Tuning a nanobody against a DUF433 protein

The starting design is a 120-residue nanobody (VHH), modelled against a DUF433 domain-containing protein from Gammaproteobacteria. Everything said here about structures and binding comes from computation, not from measurement.

The target sequence: MQEDQLLKRITVDPAMFGGKPIIRGRRLAVEHVLGMLAAGDDIETLLEGYPWLQREDVLACLAHAHAPSQPANSNPTPNASESNPWK

The starting nanobody: EVQLVESGGGLVQAGGSLRLSCAASGFTVSKAVSYWYRQAPGKEREWVAAILRKGQPFYADSVKGRFTISRDNSKNTVYLQMNSLKPEDTAVYYCNVLRASSPFGFSSYWGQGTQVTVSS

The predicted pose of the binder on its target:
Amino acid sequence: MQEDQLLKRITVDPAMFGGKPIIRGRRLAVEHVLGMLAAGDDIETLLEGYPWLQREDVLACLAHAHAPSQPANSNPTPNASESNPWK
Amino acid sequence: EVQLVESGGGLVQAGGSLRLSCAASGFTVSKAVSYWYRQAPGKEREWVAAILRKGQPFYADSVKGRFTISRDNSKNTVYLQMNSLKPEDTAVYYCNVLRASSPFGFSSYWGQGTQVTVSS
Repeated sequence: MQEDQLLKRITVDPAMFGGKPIIRGRRLAVEHVLGMLAAGDDIETLLEGYPWLQREDVLACLAHAHAPSQPANSNPTPNASESNPWK
Repeated sequence: EVQLVESGGGLVQAGGSLRLSCAASGFTVSKAVSYWYRQAPGKEREWVAAILRKGQPFYADSVKGRFTISRDNSKNTVYLQMNSLKPEDTAVYYCNVLRASSPFGFSSYWGQGTQVTVSS
């Protein structure tokens, strides 16, 4: 799966999670997926917990993550506005 | 204190190989998701590879088949084996880890980066 096609799966809705990056307009943010992976869930567990979620959606989260760099131990903010220096 | 120290970068001819290391301290690397990113001059930072806590690896299409991410838990270190290097692989390579910090949150930590230069 090419990265450009994967990243199209990441969308923004200002009414959801304050405009944080979400997956294909659904109520699940990129940071939620990354948090579950960091907590030790594997991809199969995520797919079981969200039947609509596709493997490519998880790959998109991995490819999208960390656009804005933060100092060590800071909370990540993978907001869709990360490429906008005004936010 | 969490620290990540990358090493193994350098100058190499196209077709060559390098092995990057990310030595971690202040946490157990097997309890985090580990990544490699890279950034070429004037370009946006680009994801390269990830290794999940259970050891599942994932790769960007541009490096799949040439790069291998791995982890040695006894040395608390993450590796990136880079084979068949191309001039397009020239970048600063960054190690990054995610550790759980709340039900759906995480803390992100970055290393300082190591330069990889591939000459034609």

Residues are numbered sequentially along each chain, not by an antibody scheme. The nanobody uses its framework and all three CDR loops to cover a largely nonpolar, helical surface. Its V33 and L52 rest on target L37, its Y35, W47, A50 and F58 gather around target L62, and its L98 and F106 meet target L34. Among the polar contacts, binder R53 hydrogen-bonds to the backbone of target A38 and A39, binder K54 forms a salt bridge with target D42, and binder N96 hydrogen-bonds to target H66.

Each step mutates the parent, meaning the best design so far, and is judged against it.

Step 1. Q: What happens when F58->L replaces an aromatic ring in CDR2 with a smaller, branched side chain? A: The prediction puts the variant level with the parent, which stays. Leucine touches the same target residues as phenylalanine: I43, L59 and L62. The pose shifts, costing binder N96 its hydrogen bond, while binder R45 reaches target H66 and binder L52 reaches target D42. This greasy patch apparently does not require a ring.

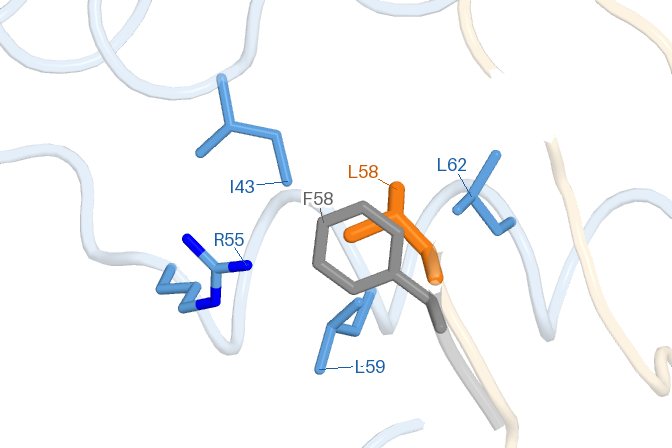
F58->L near target I43, R55, L59 and L62, with the old side chain in gray, the new one in orange and the target's residues in blue. Dashes in these pictures mark polar contacts in a single prediction; the description keeps to bonds found in a majority of the models.

Step 2. Q: How do G105->R and Y109->L, both in CDR3, fare together? A: They come out behind in the prediction. In the parent, G105 only grazes target G35, and Y109 has no consistent partner. The variant cannot be placed with confidence, and such sparse contacts do not explain why. Either mutation might disturb the shape of the loop.

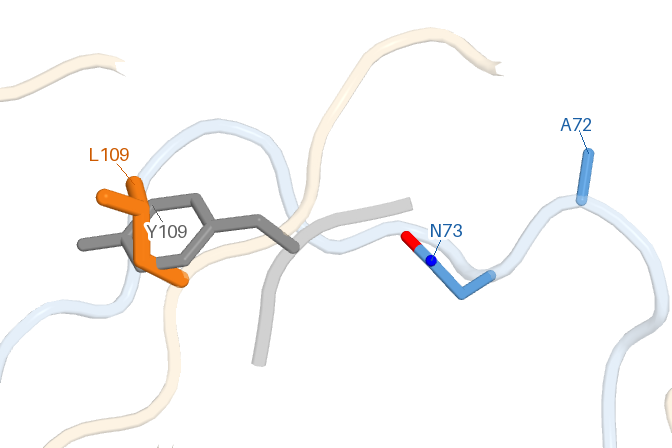
Y109->L, shown with target A72 and N73.

Step 3. Q: What comes of pairing R53->K in CDR2 with F106->I in CDR3? A: In the prediction this pair falls behind, and no reliable binding pose emerges. R53 had hydrogen-bonded to the backbone of target A38 and A39, while F106 had covered target E31 and L34. Lysine keeps the charge but lacks arginine's broad fan of hydrogen-bond donors, and isoleucine has less reach than phenylalanine. Either difference could matter.

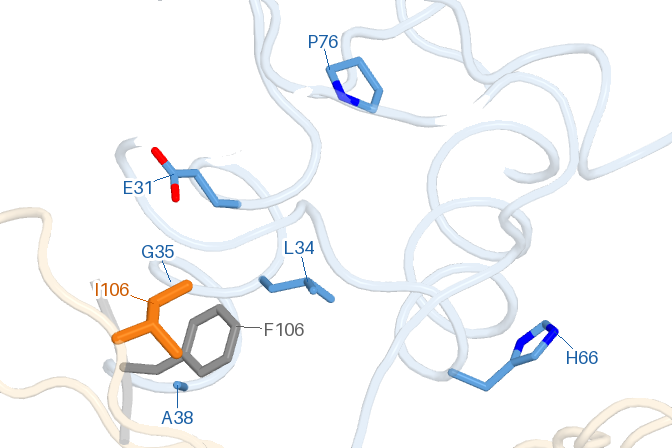
F106->I among target E31, L34, G35, A38 and H66.

Step 4. Q: What does L52->F, a larger nonpolar residue in CDR2, do on its own? A: The variant comes out behind in the prediction. L52 sits against target L37, whereas with phenylalanine the model finds no convincing arrangement of the two proteins. Both side chains are hydrophobic, so shape is the likely issue: a rigid ring may not fit where leucine does.

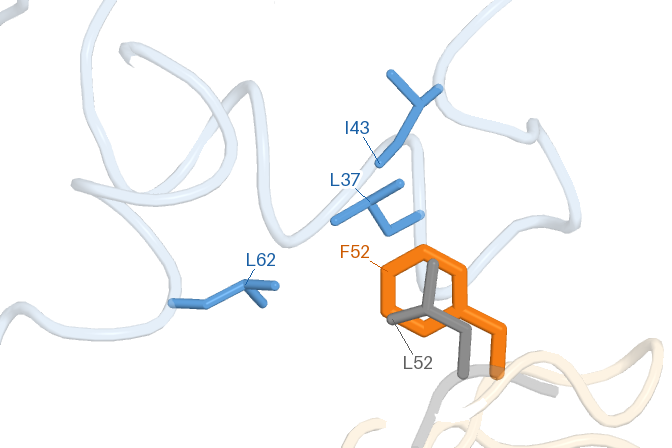
L52->F beside target L37, I43 and L62.

Step 5. Q: How does the design respond to F58->Y in CDR2 along with S101->P in CDR3? A: It ends up behind the parent in the prediction, with an uncertain pose. Tyrosine could bring a hydroxyl into the nonpolar patch of target I43, L59 and L62 that F58 occupies. S101 has no regular target contact, but proline restricts the backbone and could bend the loop. The two effects cannot be separated here.

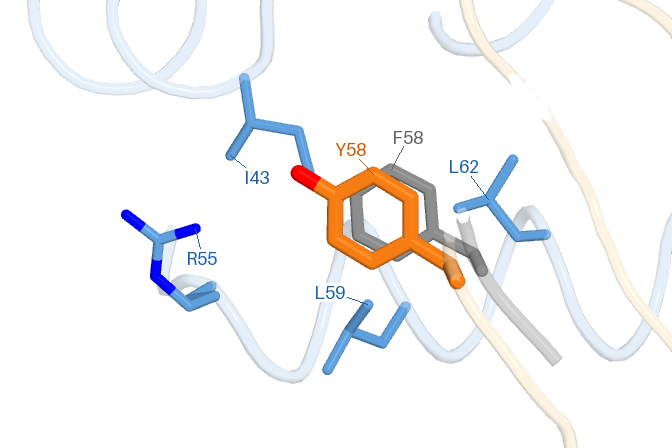
F58->Y with target I43, R55, L59 and L62.

Step 6. Q: What about Y35->W in CDR1 combined with F104->P in CDR3? A: The predicted result is roughly a tie, so the parent is kept. Tryptophan retains tyrosine's contact with target L62 and extends to target L34 and A65. Proline gives up F104's contact with target H32 and merely brushes target G35. As the pose moves, binder R45 gains a backbone hydrogen bond with target H66, while binder N96 loses its bond there and binder A100 leaves target A39. Gains and losses may cancel.

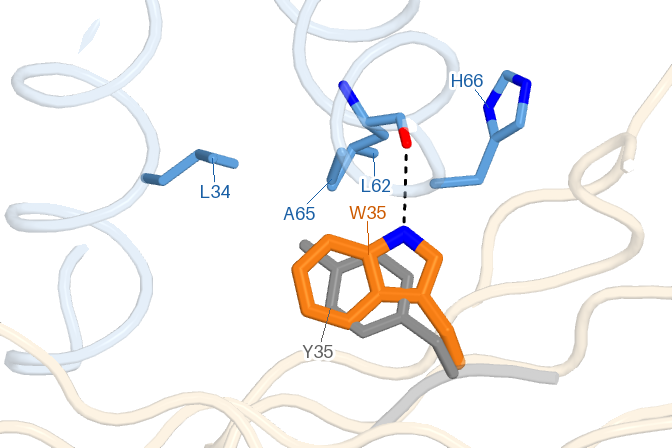
Y35->W amid target L34, L62, A65 and H66.

Step 7. Q: Where do the CDR3 aromatic swaps F104->H and F106->W leave the design? A: About even with the parent in the prediction, and neither is adopted. H104 finds no lasting partner in place of target H32, and W106 keeps target L34 but lets go of E31. In the shifted pose, binder Q56 meets target I43 and binder A100 parts from target A39. As in step 6, the contact with target H32 looks dispensable.

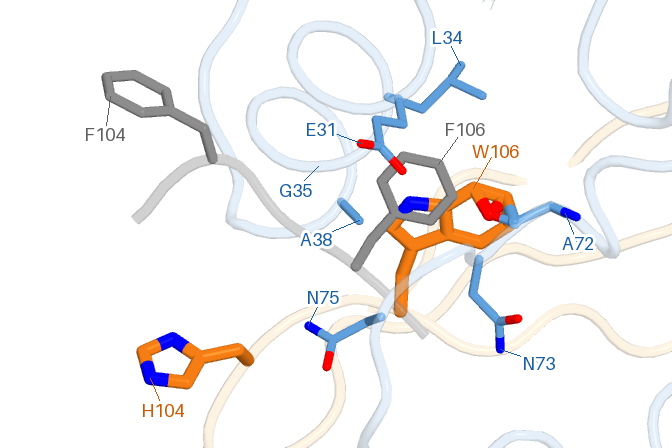
F106->W and F104->H, with target E31, L34, G35 and A38 among the residues drawn.

Step 8. Q: What is the effect of L98->E, which puts an acid into CDR3? A: This mutation lands behind in the prediction. L98 lies against target L34 and H66, and the glutamate variant has no trustworthy pose. A carboxylate gives up favorable contact with water when buried, and a neighbor like target L34 offers nothing in return, which probably accounts for the loss.

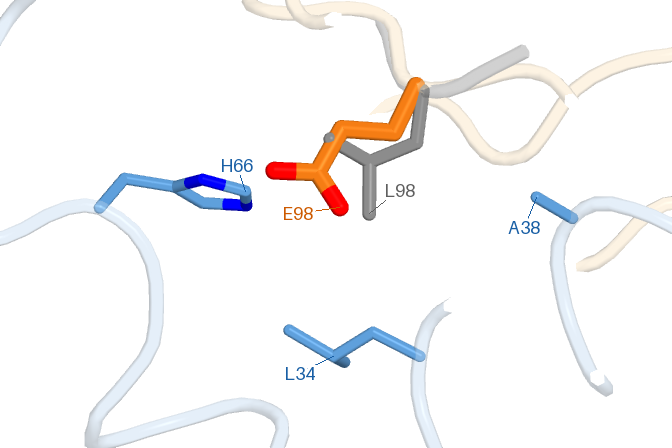
L98->E laid onto the parent's pose, near target L34, A38 and H66.

Step 9. Q: How do Q56->E in CDR2 and P103->G in CDR3 work out? A: The pair comes out ahead in the prediction and becomes the new parent. Q56 had hydrogen-bonded to target E44; with the pose shifted, E56 instead forms a salt bridge with target R55. That pairing of opposite charges is a plausible source of the gain. Position 103 has no stable target contact before or after, but glycine may loosen the loop usefully, so the credit cannot be assigned.

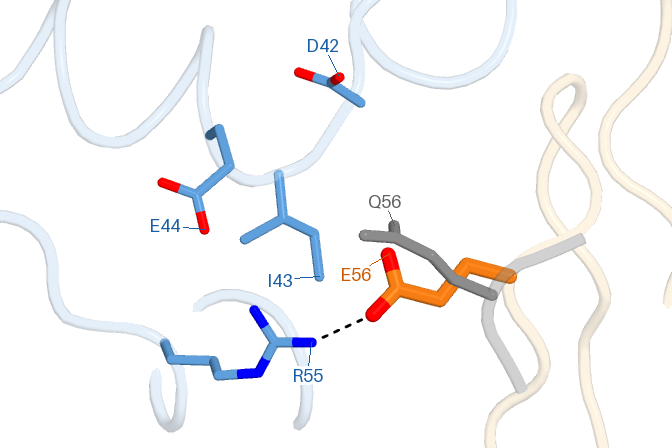
Q56->E with target D42, I43, E44 and R55.

Step 10. Q: What follows from two arginines in CDR3, L98->R and S101->R? A: The prediction places them behind the parent. R98 loses leucine's packing against target L34 and only skims target A38, A65 and H66. Position 101 still has no settled partner. The pose changes, so that binder Y37 hydrogen-bonds to the backbone of target L62 and binder F104 meets target H32, while binder R53 packs less against target A38. Together with step 8, this suggests that position 98 dislikes either charge.

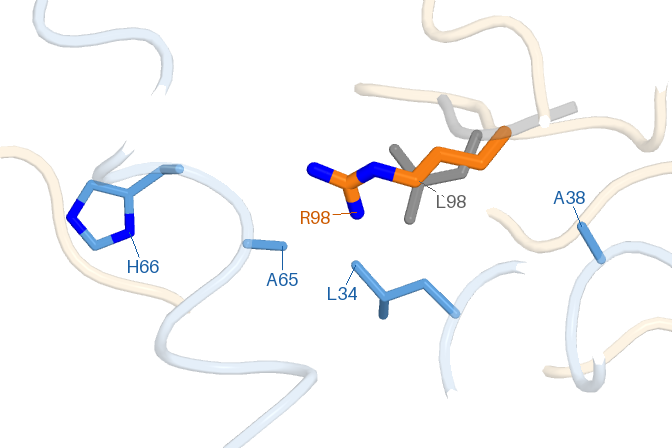
L98->R near target L34, A38, A65 and H66.

Step 11. Q: What do the acidic substitutions K31->E in CDR1 and L98->D in CDR3 produce? A: A variant that comes out far behind in the prediction and cannot be confidently positioned. K31 had only a glancing contact with target A38, while L98 had rested on target L34. Aspartate is short and charged, so trouble at position 98 would fit the earlier steps, though the charge reversal at position 31 may contribute.

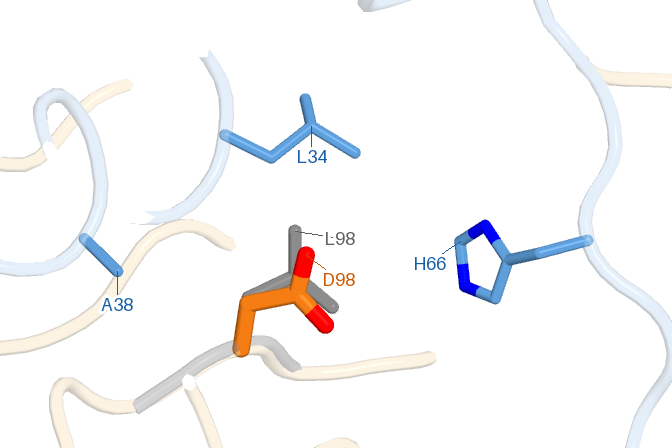
L98->D overlaid on the parent's pose, with target L34, A38 and H66.

Step 12. Q: How does F58->L do on the current parent, joined by S101->R? A: The two designs finish about level in the prediction, and the parent stands. L58 holds target I43 and L59 but not L62, and R101 just brushes target Q70. With the pose adjusted, binder E46 touches target E3, binder R53 packs less on target A38, and binder K54 loses its salt bridge to target D42. R101 seems tolerable here, which points toward L98->R as the problem in step 10.

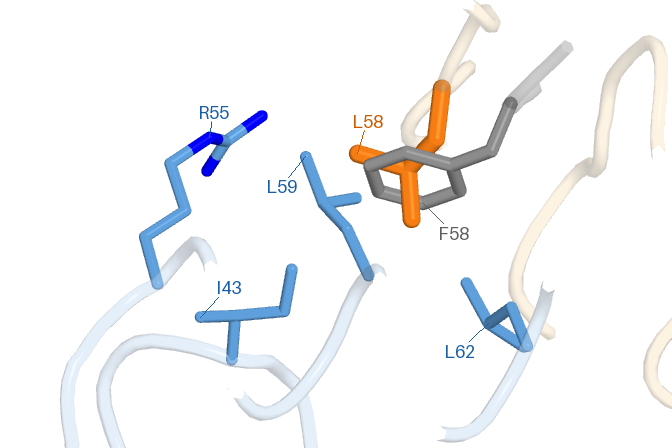
F58->L alongside target I43, R55, L59 and L62.

Step 13. Q: What happens with R53->F in CDR2 plus F104->H in CDR3? A: The prediction leaves this pair far behind, without a dependable pose. R53 had packed along target A38, A39 and G40 and hydrogen-bonded to the backbone of the first two, something a phenyl ring cannot do. F104 had scarcely touched target G35, and histidine there was tolerated in step 7. Losing the arginine is therefore the likelier cause.

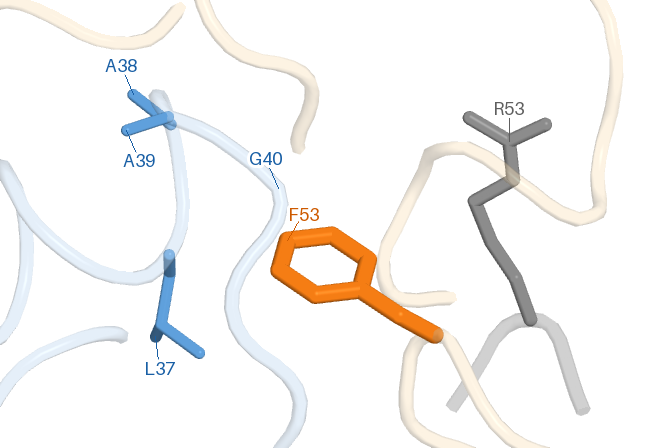
R53->F by target L37, A38, A39 and G40.

Step 14. Q: What does Y35->L in CDR1 do alone? A: It comes out ahead in the prediction and is carried forward. Leucine, like tyrosine, rests on target L62. The pose shifts and binder Y37 gains a hydrogen bond to the backbone of that residue, while packing is lost between binder R53 and target A38, binder F58 and target L62, and binder A100 and target A39. A compact side chain without a hydroxyl may let the nanobody seat more comfortably, even with less packing elsewhere.

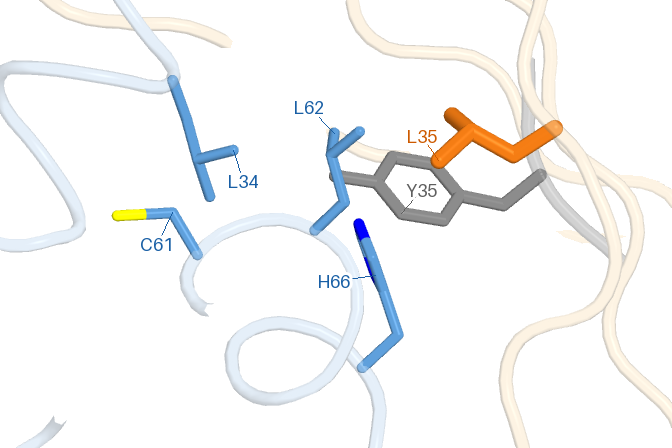
Y35->L with target L34, C61, L62 and H66.

Step 15. Q: How do the conservative CDR3 mutations L98->M and S101->T compare with the parent? A: Neither ahead nor behind in the prediction, so they are not kept. Methionine takes over leucine's contact with target L34, and T101 loses serine's faint touch on target E82. Binder A100 regains target A39 as the pose moves. Unlike the charged replacements, methionine preserves the nonpolar character that position 98 appears to need.

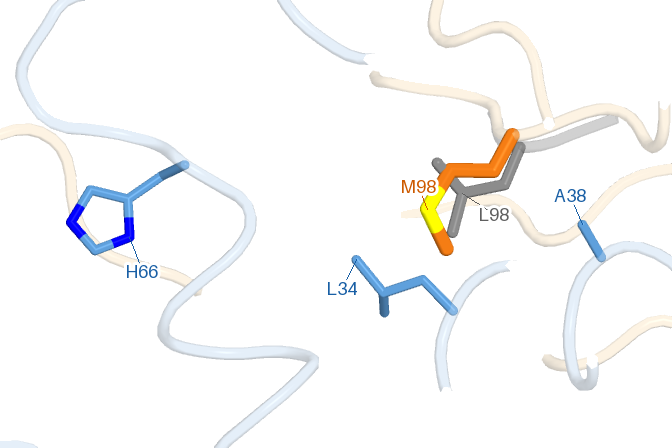
L98->M next to target L34, A38 and H66.

Step 16. Q: What results from L52->N and F58->V, both in CDR2? A: The variant drops far behind in the prediction, and its placement is unreliable. In the parent, L52 meets target L37, and F58 spans target I43, R55 and L59. Asparagine puts a polar amide at a hydrophobic contact and valine shortens the reach of position 58. This step alone cannot say which matters more.

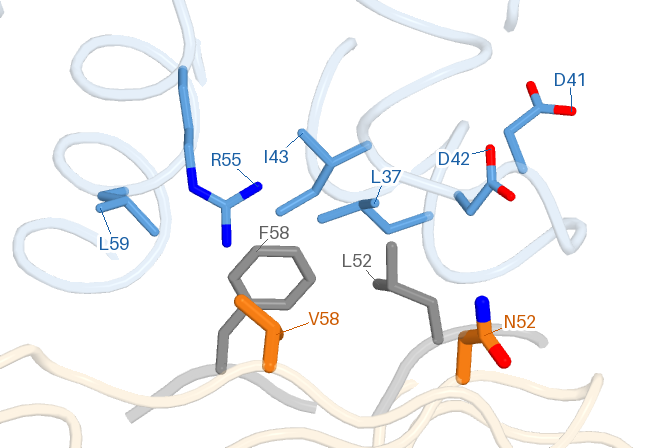
F58->V and L52->N, with target L37, D42, I43, R55 and L59.

Step 17. Q: What about F58->V in CDR2 with G105->S in CDR3? A: This combination comes out ahead in the prediction and replaces the parent. V58 keeps only target L59, and S105 lacks even glycine's marginal contact with target N84. In the new pose, however, binder L52 reaches target I43, binder F104 meets target M36 and binder E46 touches target E3. The smaller valine may make room for this arrangement, though serine could also help by shaping CDR3. Since valine works here, L52->N looks like the main liability in step 16.

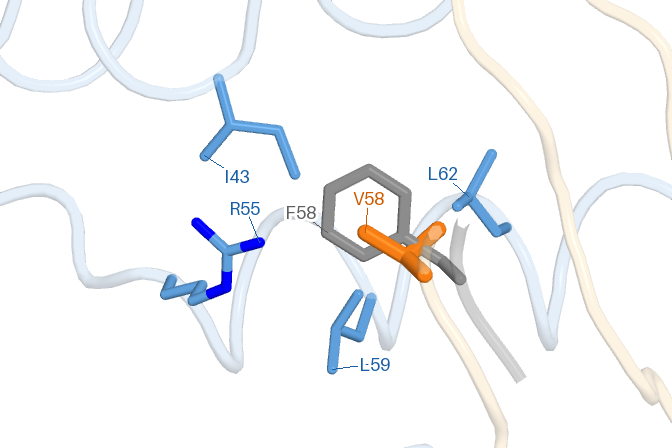
F58->V near target I43, R55, L59 and L62.

The design from step 17 is the best overall. It carries Y35->L, Q56->E, F58->V, P103->G and G105->S, comes out far ahead of the start in the prediction, and has a confidently modelled interface.

The final nanobody: EVQLVESGGGLVQAGGSLRLSCAASGFTVSKAVSLWYRQAPGKEREWVAAILRKGEPVYADSVKGRFTISRDNSKNTVYLQMNSLKPEDTAVYYCNVLRASSGFSFSSYWGQGTQVTVSS

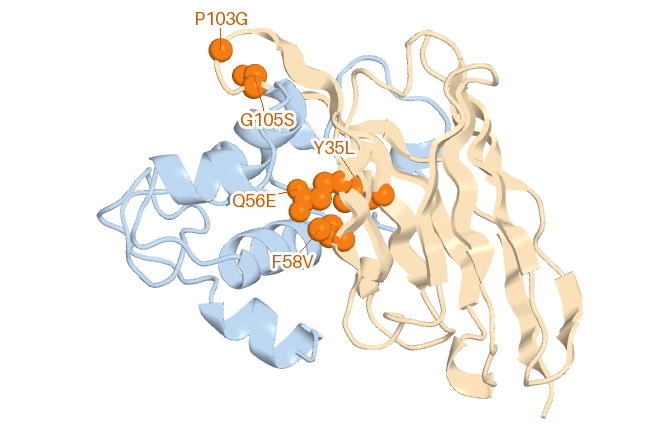
The whole final complex, with the target in pale blue, the binder in pale orange and the side chains that differ from the start as orange spheres.

For this target, the predictions favor well-fitted nonpolar side chains over sheer bulk. The core pairs binder L35 with target L62, binder L52 with target L37 and I43, binder V58 with target L59, and leucine or methionine at binder position 98 with target L34. Binder V33, W47 and F106 extend this surface. The framework also contacts target H66 and W86 through residues such as R45 and W110, although no step tests those positions.

Around the core, the predictions favor keeping binder R53 for its hydrogen bonds to the target backbone. They also support an acid at binder position 56 facing target R55, though it lies near the like-charged target D42 and was never tested alone. Binder position 104 seems fairly forgiving. What the predictions advise against is a charge at binder position 98, a ring at 52 and, on evidence from paired mutations, a polar residue at 52 or the loss of arginine at 53.